Biochemist: The target is a putative site-specific DNA endonuclease, possibly just one domain of it: MKLETQWIVGFVEGTGCFHVSINPNLEARQSLLPEFSVVQHKKNVQILYALKTYFCCGVVQGDGNVMIYRVRNLNHLTKIIIPFFEKHLLKTKQRIAFQKFRTILLKMERKEYLTVEGFEKIKTLSKDLDANV

The starting design is a 71-residue minibinder: DLYNDVEDRFIKYFIVAALTNYDADDFDAIRPIYRKVVYKGFDGVSKEELEENMKKMDELIEEYEKELEEQ

Backbone model:
Amino acid sequence: MKLETQWIVGFVEGTGCFHVSINPNLEARQSLLPEFSVVQHKKNVQILYALKTYFCCGVVQGDGNVMIYRVRNLNHLTKIIIPFFEKHLLKTKQRIAFQKFRTILLKMERKEYLTVEGFEKIKTLSKDLDANV
Amino acid sequence: DLYNDVEDRFIKYFIVAALTNYDADDFDAIRPIYRKVVYKGFDGVSKEELEENMKKMDELIEEYEKELEEQ
Repeated sequence: MKLETQWIVGFVEGTGCFHVSINPNLEARQSLLPEFSVVQHKKNVQILYALKTYFCCGVVQGDGNVMIYRVRNLNHLTKIIIPFFEKHLLKTKQRIAFQKFRTILLKMERKEYLTVEGFEKIKTLSKDLDANV
Repeated sequence: DLYNDVEDRFIKYFIVAALTNYDADDFDAIRPIYRKVVYKGFDGVSKEELEENMKKMDELIEEYEKELEEQ
């Protein structure tokens, strides 16, 4: 299955997720887990494999009755995922979530988590991103 | 079965919405319903809530298909 860019935008508007989780048992960079994901019922897994082929990154994993396309690698997120949605704009609450996600990942790329102030800012933004969904 | 029919309609809506000037508020209302259906089937969604959102999706899809036929 070959995907058109607008089809990808539609799938992400419907079932995409931009998220940064914080593992309280870890510190600094290792406590921050950014993720872009798309979920589908397992009967539609071909959509997720087409996303993986299109972006040339990420994995497709099962979780019960669903399959999830996930990108967690910071370089893949900043070099592939973020530029795609900077060029192909979302319109829903997903646009606001993307913008917040982008802000957090740019701060991570700059290693702003190495200061107390920078890490607390990232944590605050991550909580604000969770509220957006 | 019913899950397959409902899920196929969501997928069609995502594609049709992406090809048209979709309403962001309608899409924001539909997304959480889709997520409940995908993760929990009908256990997380009332019949009335599902039917209301399917009506919204069908209206956009039917409008798009009607425009294609008029060409």

Where does it sit?

Structural biologist: Two binder helices and their connecting loop cover the target's helical stretch from Gln6 to Thr15, the segment from Val39 to Ile47, and Lys91 to Gln94. The structures and binding changes are all computed rather than measured, reflecting how a predictive model judges each variant's interface. Each variant is built on the best design so far, the incumbent, and compared with it.

Biochemist: What does R31L do in the binder's second helix?

Structural biologist: It ranks lower. Arg31 hydrogen-bonds to the target's Thr92 and Glu13 backbone, and lies against Gly14 and Gln94. Leucine's side chain cannot make those bonds, which may be why no reliable pose emerges.

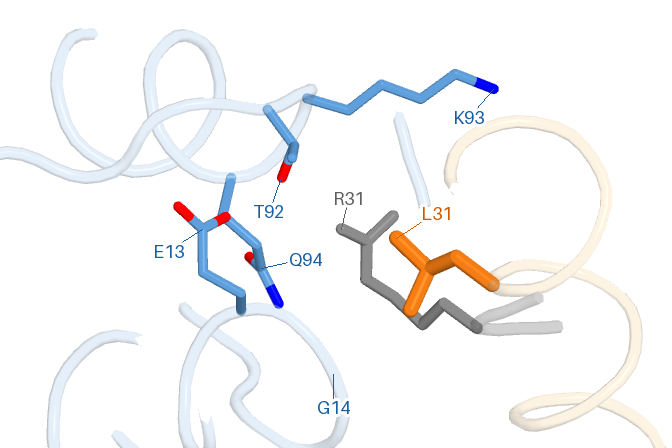
R31L beside target Glu13, Gly14 and Thr92 to Gln94, with the old side chain gray, the new one orange and target residues blue. Only one of the repeated predictions is pictured each time, with dashes for its possible hydrogen bonds; the text goes by what most predictions agree on, which may be fewer bonds.

Biochemist: And D8E, in the first helix?

Structural biologist: It ranks about level, so the incumbent stays. Asp8 forms a salt bridge with target Lys43, whereas the longer glutamate finds no steady partner. Packing is both gained and lost elsewhere, so the bridge may be dispensable or its loss offset.

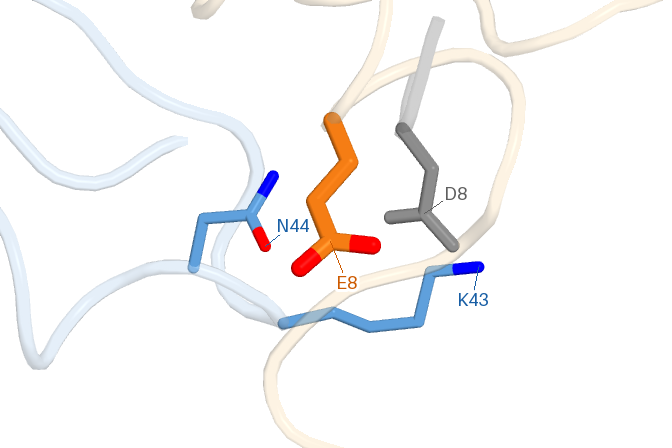
D8E with target Lys43 and Asn44.

Biochemist: What about F14Y with L19I, both in that helix?

Structural biologist: The pair underperforms in silico. Binder Phe14 rests on target Phe11 and Gly14, and binder Leu19 on target Trp7. One edit adds a hydroxyl and the other moves a branch toward the backbone. Either could disturb the packing, but the variant's placement is too uncertain to tell.

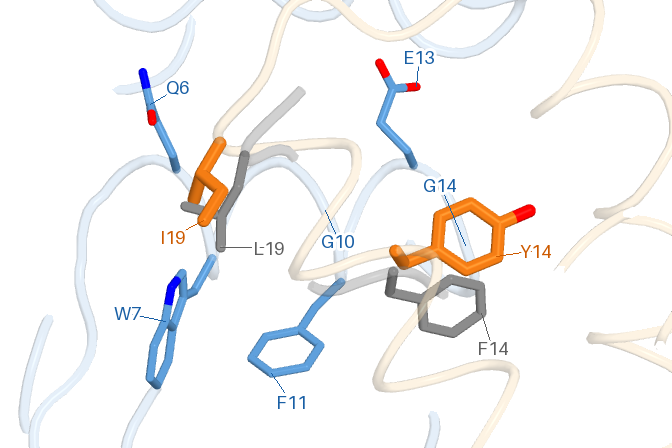
F14Y and L19I among target Gln6, Trp7, Gly10, Phe11, Glu13 and Gly14.

Biochemist: Suppose F14Y comes with E7A instead?

Structural biologist: That also ranks lower, with no dependable pose. Alanine shortens binder Glu7, which leans on target His41. Suspicion falls on the shared tyrosine, though neither pair isolates it.

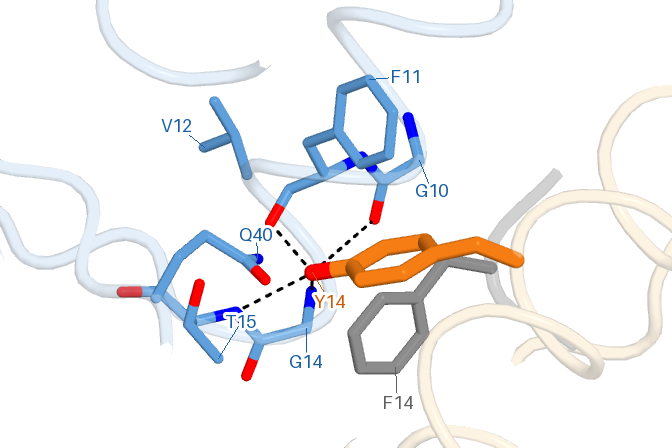
F14Y near target Gly10, Phe11, Gly14, Thr15 and Gln40.

Biochemist: How do A24V and D28E fare in the second helix?

Structural biologist: Together they underperform in silico. Binder Ala24 touches target Lys91 and Thr92, while binder Asp28 packs against target Thr92 and Lys93 and hydrogen-bonds to the latter's backbone. Both edits add bulk and might crowd this patch, but the model offers no trustworthy arrangement to check.

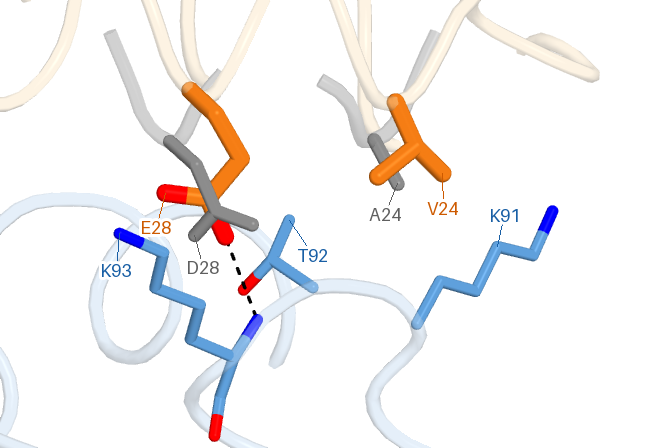
A24V and D28E beside target Lys91, Thr92 and Lys93.

Biochemist: What happens with E7P and A18G in the first helix?

Structural biologist: This variant ranks higher and becomes the incumbent, carrying both edits forward. Binder Pro7 lies against target Lys43, where the glutamate met His41. Binder Ala18 had packing and a backbone hydrogen bond with target Gln6, while glycine only grazes Gln6 and Gly10. Binder Phe14 gains target Thr15, and binder Ile15 loses target Phe11. Both new residues usually destabilize helices, so the gain may reflect a reseating of this one, with neither edit separately credited.

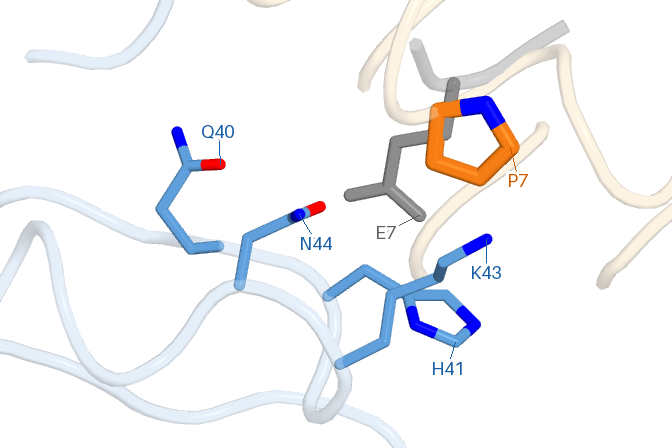
E7P with target Gln40, His41, Lys43 and Asn44.

Biochemist: And F14Y alone on that background?

Structural biologist: It ranks far lower, and the binder cannot be placed reliably. Its Phe14 ring sits against target Phe11, Gly14 and Thr15. The hydroxyl is the only difference, suggesting too little room or no polar partner for it. That fits both earlier tyrosine variants.

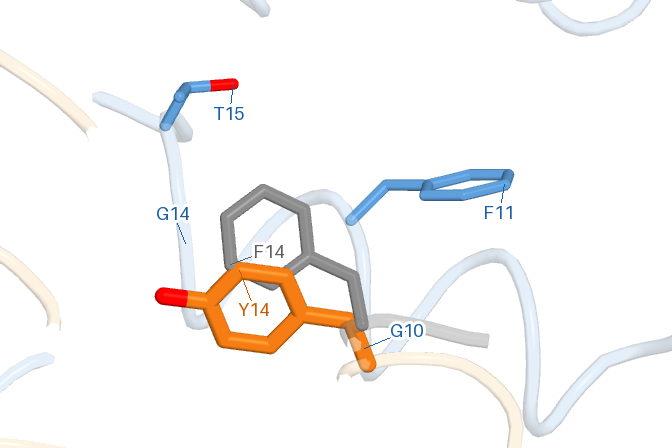
F14Y against target Gly10, Phe11, Gly14 and Thr15.

Biochemist: What does Y34T do in the second helix?

Structural biologist: It underperforms by a wide margin in silico, leaving the pose unresolved. Binder Tyr34 covers target Thr15 and hydrogen-bonds to Gln40. Threonine keeps a hydroxyl but probably lacks the reach to do both jobs.

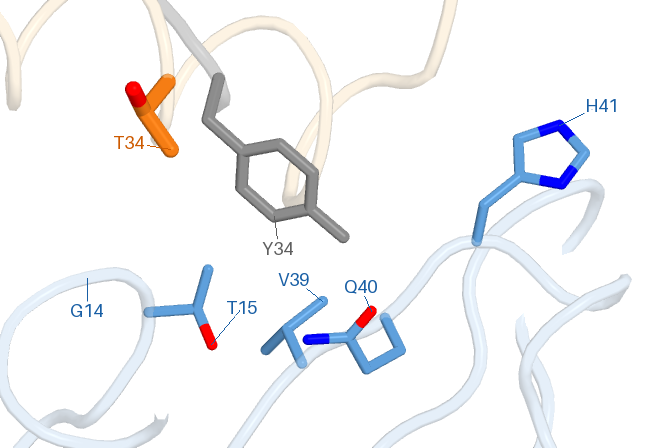
Y34T near target Gly14, Thr15 and Val39 to His41.

Biochemist: How about D28N?

Structural biologist: The variant ranks lower, without a convincing pose. Binder Asp28 touches target Lys93 and hydrogen-bonds to its backbone. Asparagine is nearly the same size but neutral, so the charge seems to matter, perhaps as a stronger hydrogen-bond acceptor among nearby lysines.

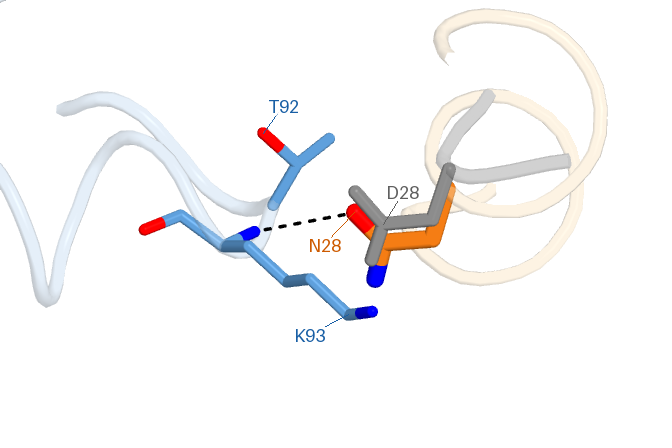
D28N beside target Thr92 and Lys93.

Biochemist: And D28R?

Structural biologist: It ranks far lower, again with uncertain placement. Arginine replaces the acceptor facing target Lys93 with a long, positive donor. Alongside the asparagine and the paired glutamate edit, this suggests a preference for something both short and acidic.

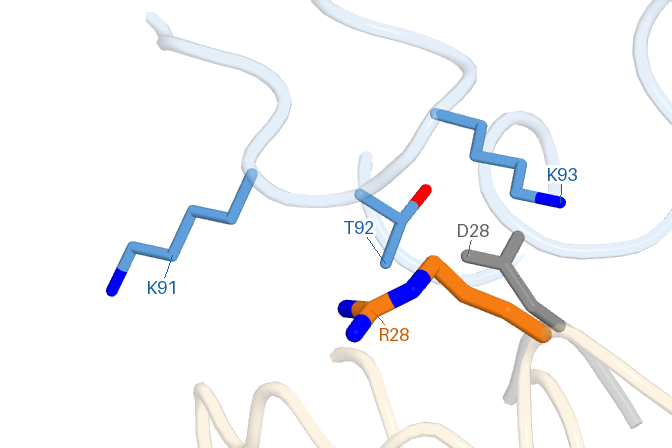
D28R with target Lys91, Thr92 and Lys93.

Biochemist: What about Y22R in the connecting loop?

Structural biologist: It underperforms heavily in silico. Binder Tyr22 packs against target Glu13 and Lys91, hydrogen-bonding to the first and making a backbone bond with the second. Arginine could in principle pair with Glu13, yet no credible complex appears. The flat ring may be needed, or a positive charge unwelcome beside Lys91.

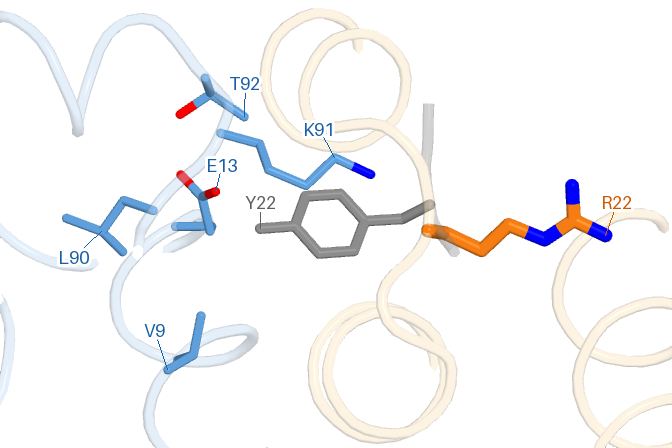
Y22R overlaid on the incumbent's pose, near target Val9, Glu13 and Leu90 to Thr92.

Biochemist: What does I15G do in the first helix?

Structural biologist: It ranks far higher and takes over as the incumbent. Binder Ile15 packs against target Trp7, which glycine hardly touches. Binder Ile11 and Leu19 now reach that tryptophan, and binder Phe27 gains target Gly10, although binder Phe14 loses target Phe11. Removing the branched side chain plausibly lets its neighbours settle around Trp7.

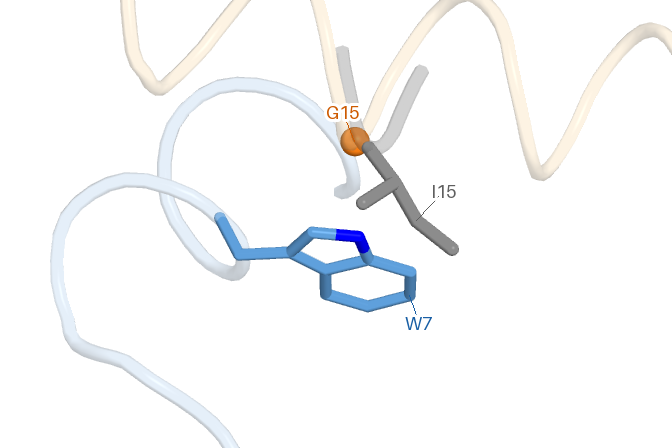
I15G beside target Trp7.

Biochemist: How do N21Q in the loop and Y34E fare?

Structural biologist: They rank far lower, with no secure pose. Binder Asn21 hydrogen-bonds to target Lys91, and glutamine lengthens that reach. Binder Tyr34 now bonds to the target's Val39 backbone as well as Gln40, while covering Thr15. Losing its ring fits the threonine result, but the two edits cannot be separated.

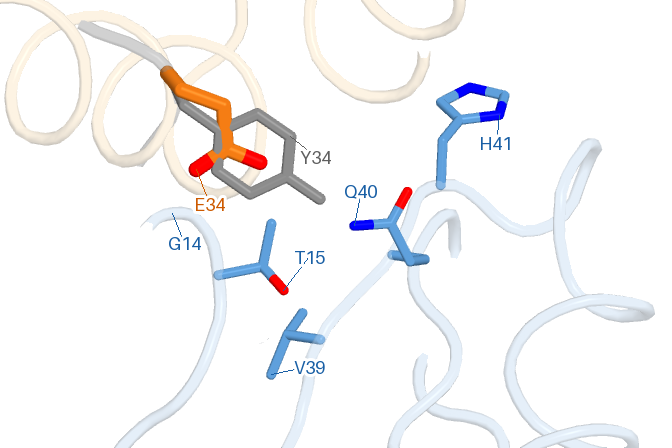
Y34E near target Gly14, Thr15 and Val39 to His41.

Biochemist: And I11L with F27K, one in each helix?

Structural biologist: That combination underperforms greatly in silico. Binder Ile11 nestles among target Trp7, Phe11, Gln40 and Asn44, and binder Phe27 covers target Gly10, Glu13, Gly14 and Thr92. Leucine reshapes one packed spot and lysine brings charge into the other. With the pose undetermined, either could be responsible.

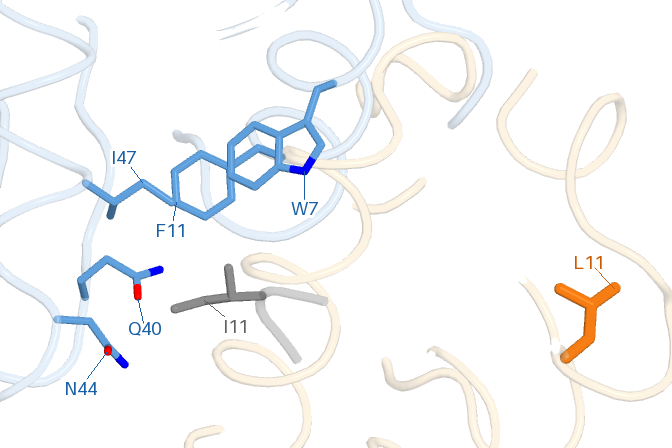
I11L overlaid on the incumbent's pose, among target Trp7, Phe11, Gln40, Asn44 and Ile47.

Biochemist: What about V38I in the second helix?

Structural biologist: The ranking is essentially unchanged, and the incumbent keeps its valine. Binder Val38 touches target Val39 and Val66, and isoleucine adds Gln40 and His41. There seems to be room, but more contact brings no predicted gain.

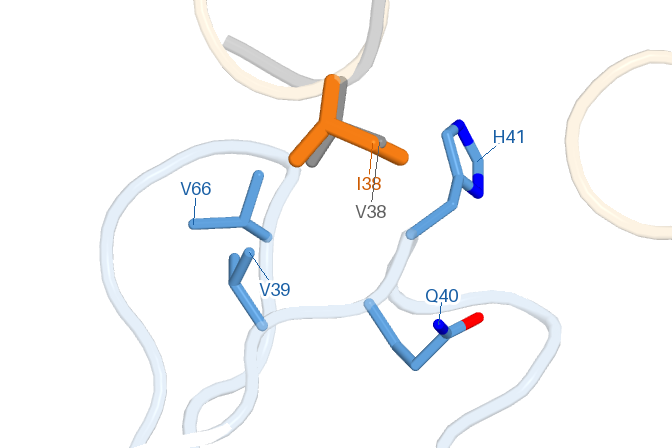
V38I with target Val39, Gln40, His41 and Val66.

Biochemist: What happens when F14Y comes with R35P?

Structural biologist: The variant ranks far lower and has no well-defined pose. Binder Phe14 lies on target Gly14 and Thr15, and binder Arg35 hydrogen-bonds to the target's Gly16 backbone. Proline removes that donor and may kink the second helix, but the tyrosine alone could account for the drop.

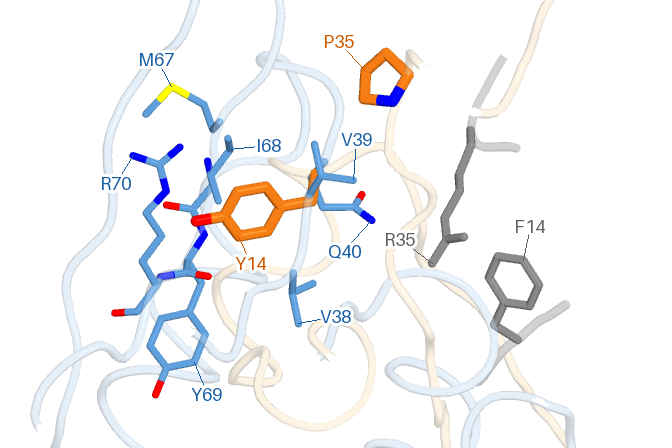
F14Y and R35P overlaid on the incumbent's pose, with target Val38 to Gln40 and Met67 to Arg70.

Biochemist: And L19K with F27I?

Structural biologist: They outperform the incumbent in silico, and both are kept. Binder Lys19 retains leucine's contact with target Gln6 but leaves Trp7. Binder Ile27 stays hydrophobic and keeps target Glu13 and Thr92, giving up Gly10 and Gly14. These losses don't explain the gain, and neither edit is isolated.

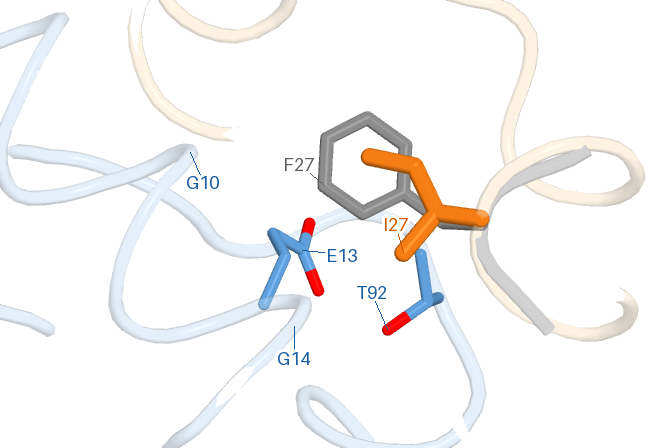
F27I beside target Gly10, Glu13, Gly14 and Thr92.

Biochemist: Which design is best overall?

Structural biologist: That one, carrying E7P, I15G, A18G, L19K and F27I. It ranks far higher than the start, and its interface is confidently predicted: DLYNDVPDRFIKYFGVAGKTNYDADDIDAIRPIYRKVVYKGFDGVSKEELEENMKKMDELIEEYEKELEEQ

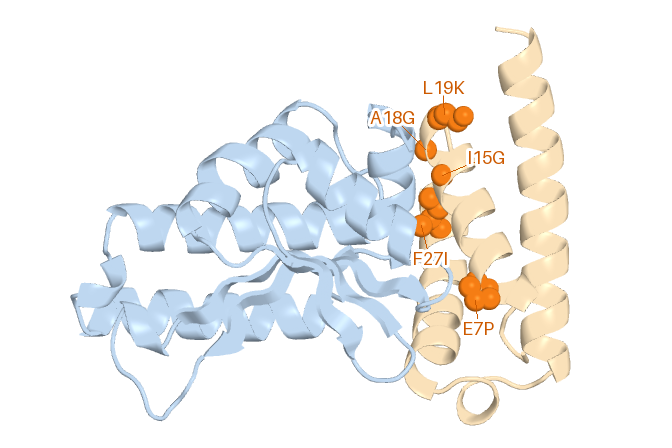
The final complex, with the target pale blue, the binder pale orange and side chains that differ from the start as orange spheres.

Biochemist: So what does this target want from a binder?

Structural biologist: The predictions favor close nonpolar packing on its first helix, flanked by well-placed hydrogen bonds. On the binder, that means phenylalanine at 14 over target Gly14 and Thr15, and glycine at 15, apparently making room for binder Ile11 against target Trp7. The favored polar anchors are binder Tyr22 and Arg31 at target Glu13, binder Asp28 at the target's Lys93 backbone, and binder Tyr34 at target Thr15 and Gln40.

Binder Pro7, Gly18, Lys19 and Ile27 have support only as pairs, while binder position 8 tolerates either acid and 38 either valine or isoleucine. The predictions argue against a hydroxyl on the binder's ring at 14, a neutral or positive replacement at 28, and giving up its tyrosines at 22 and 34 or its arginine at 31.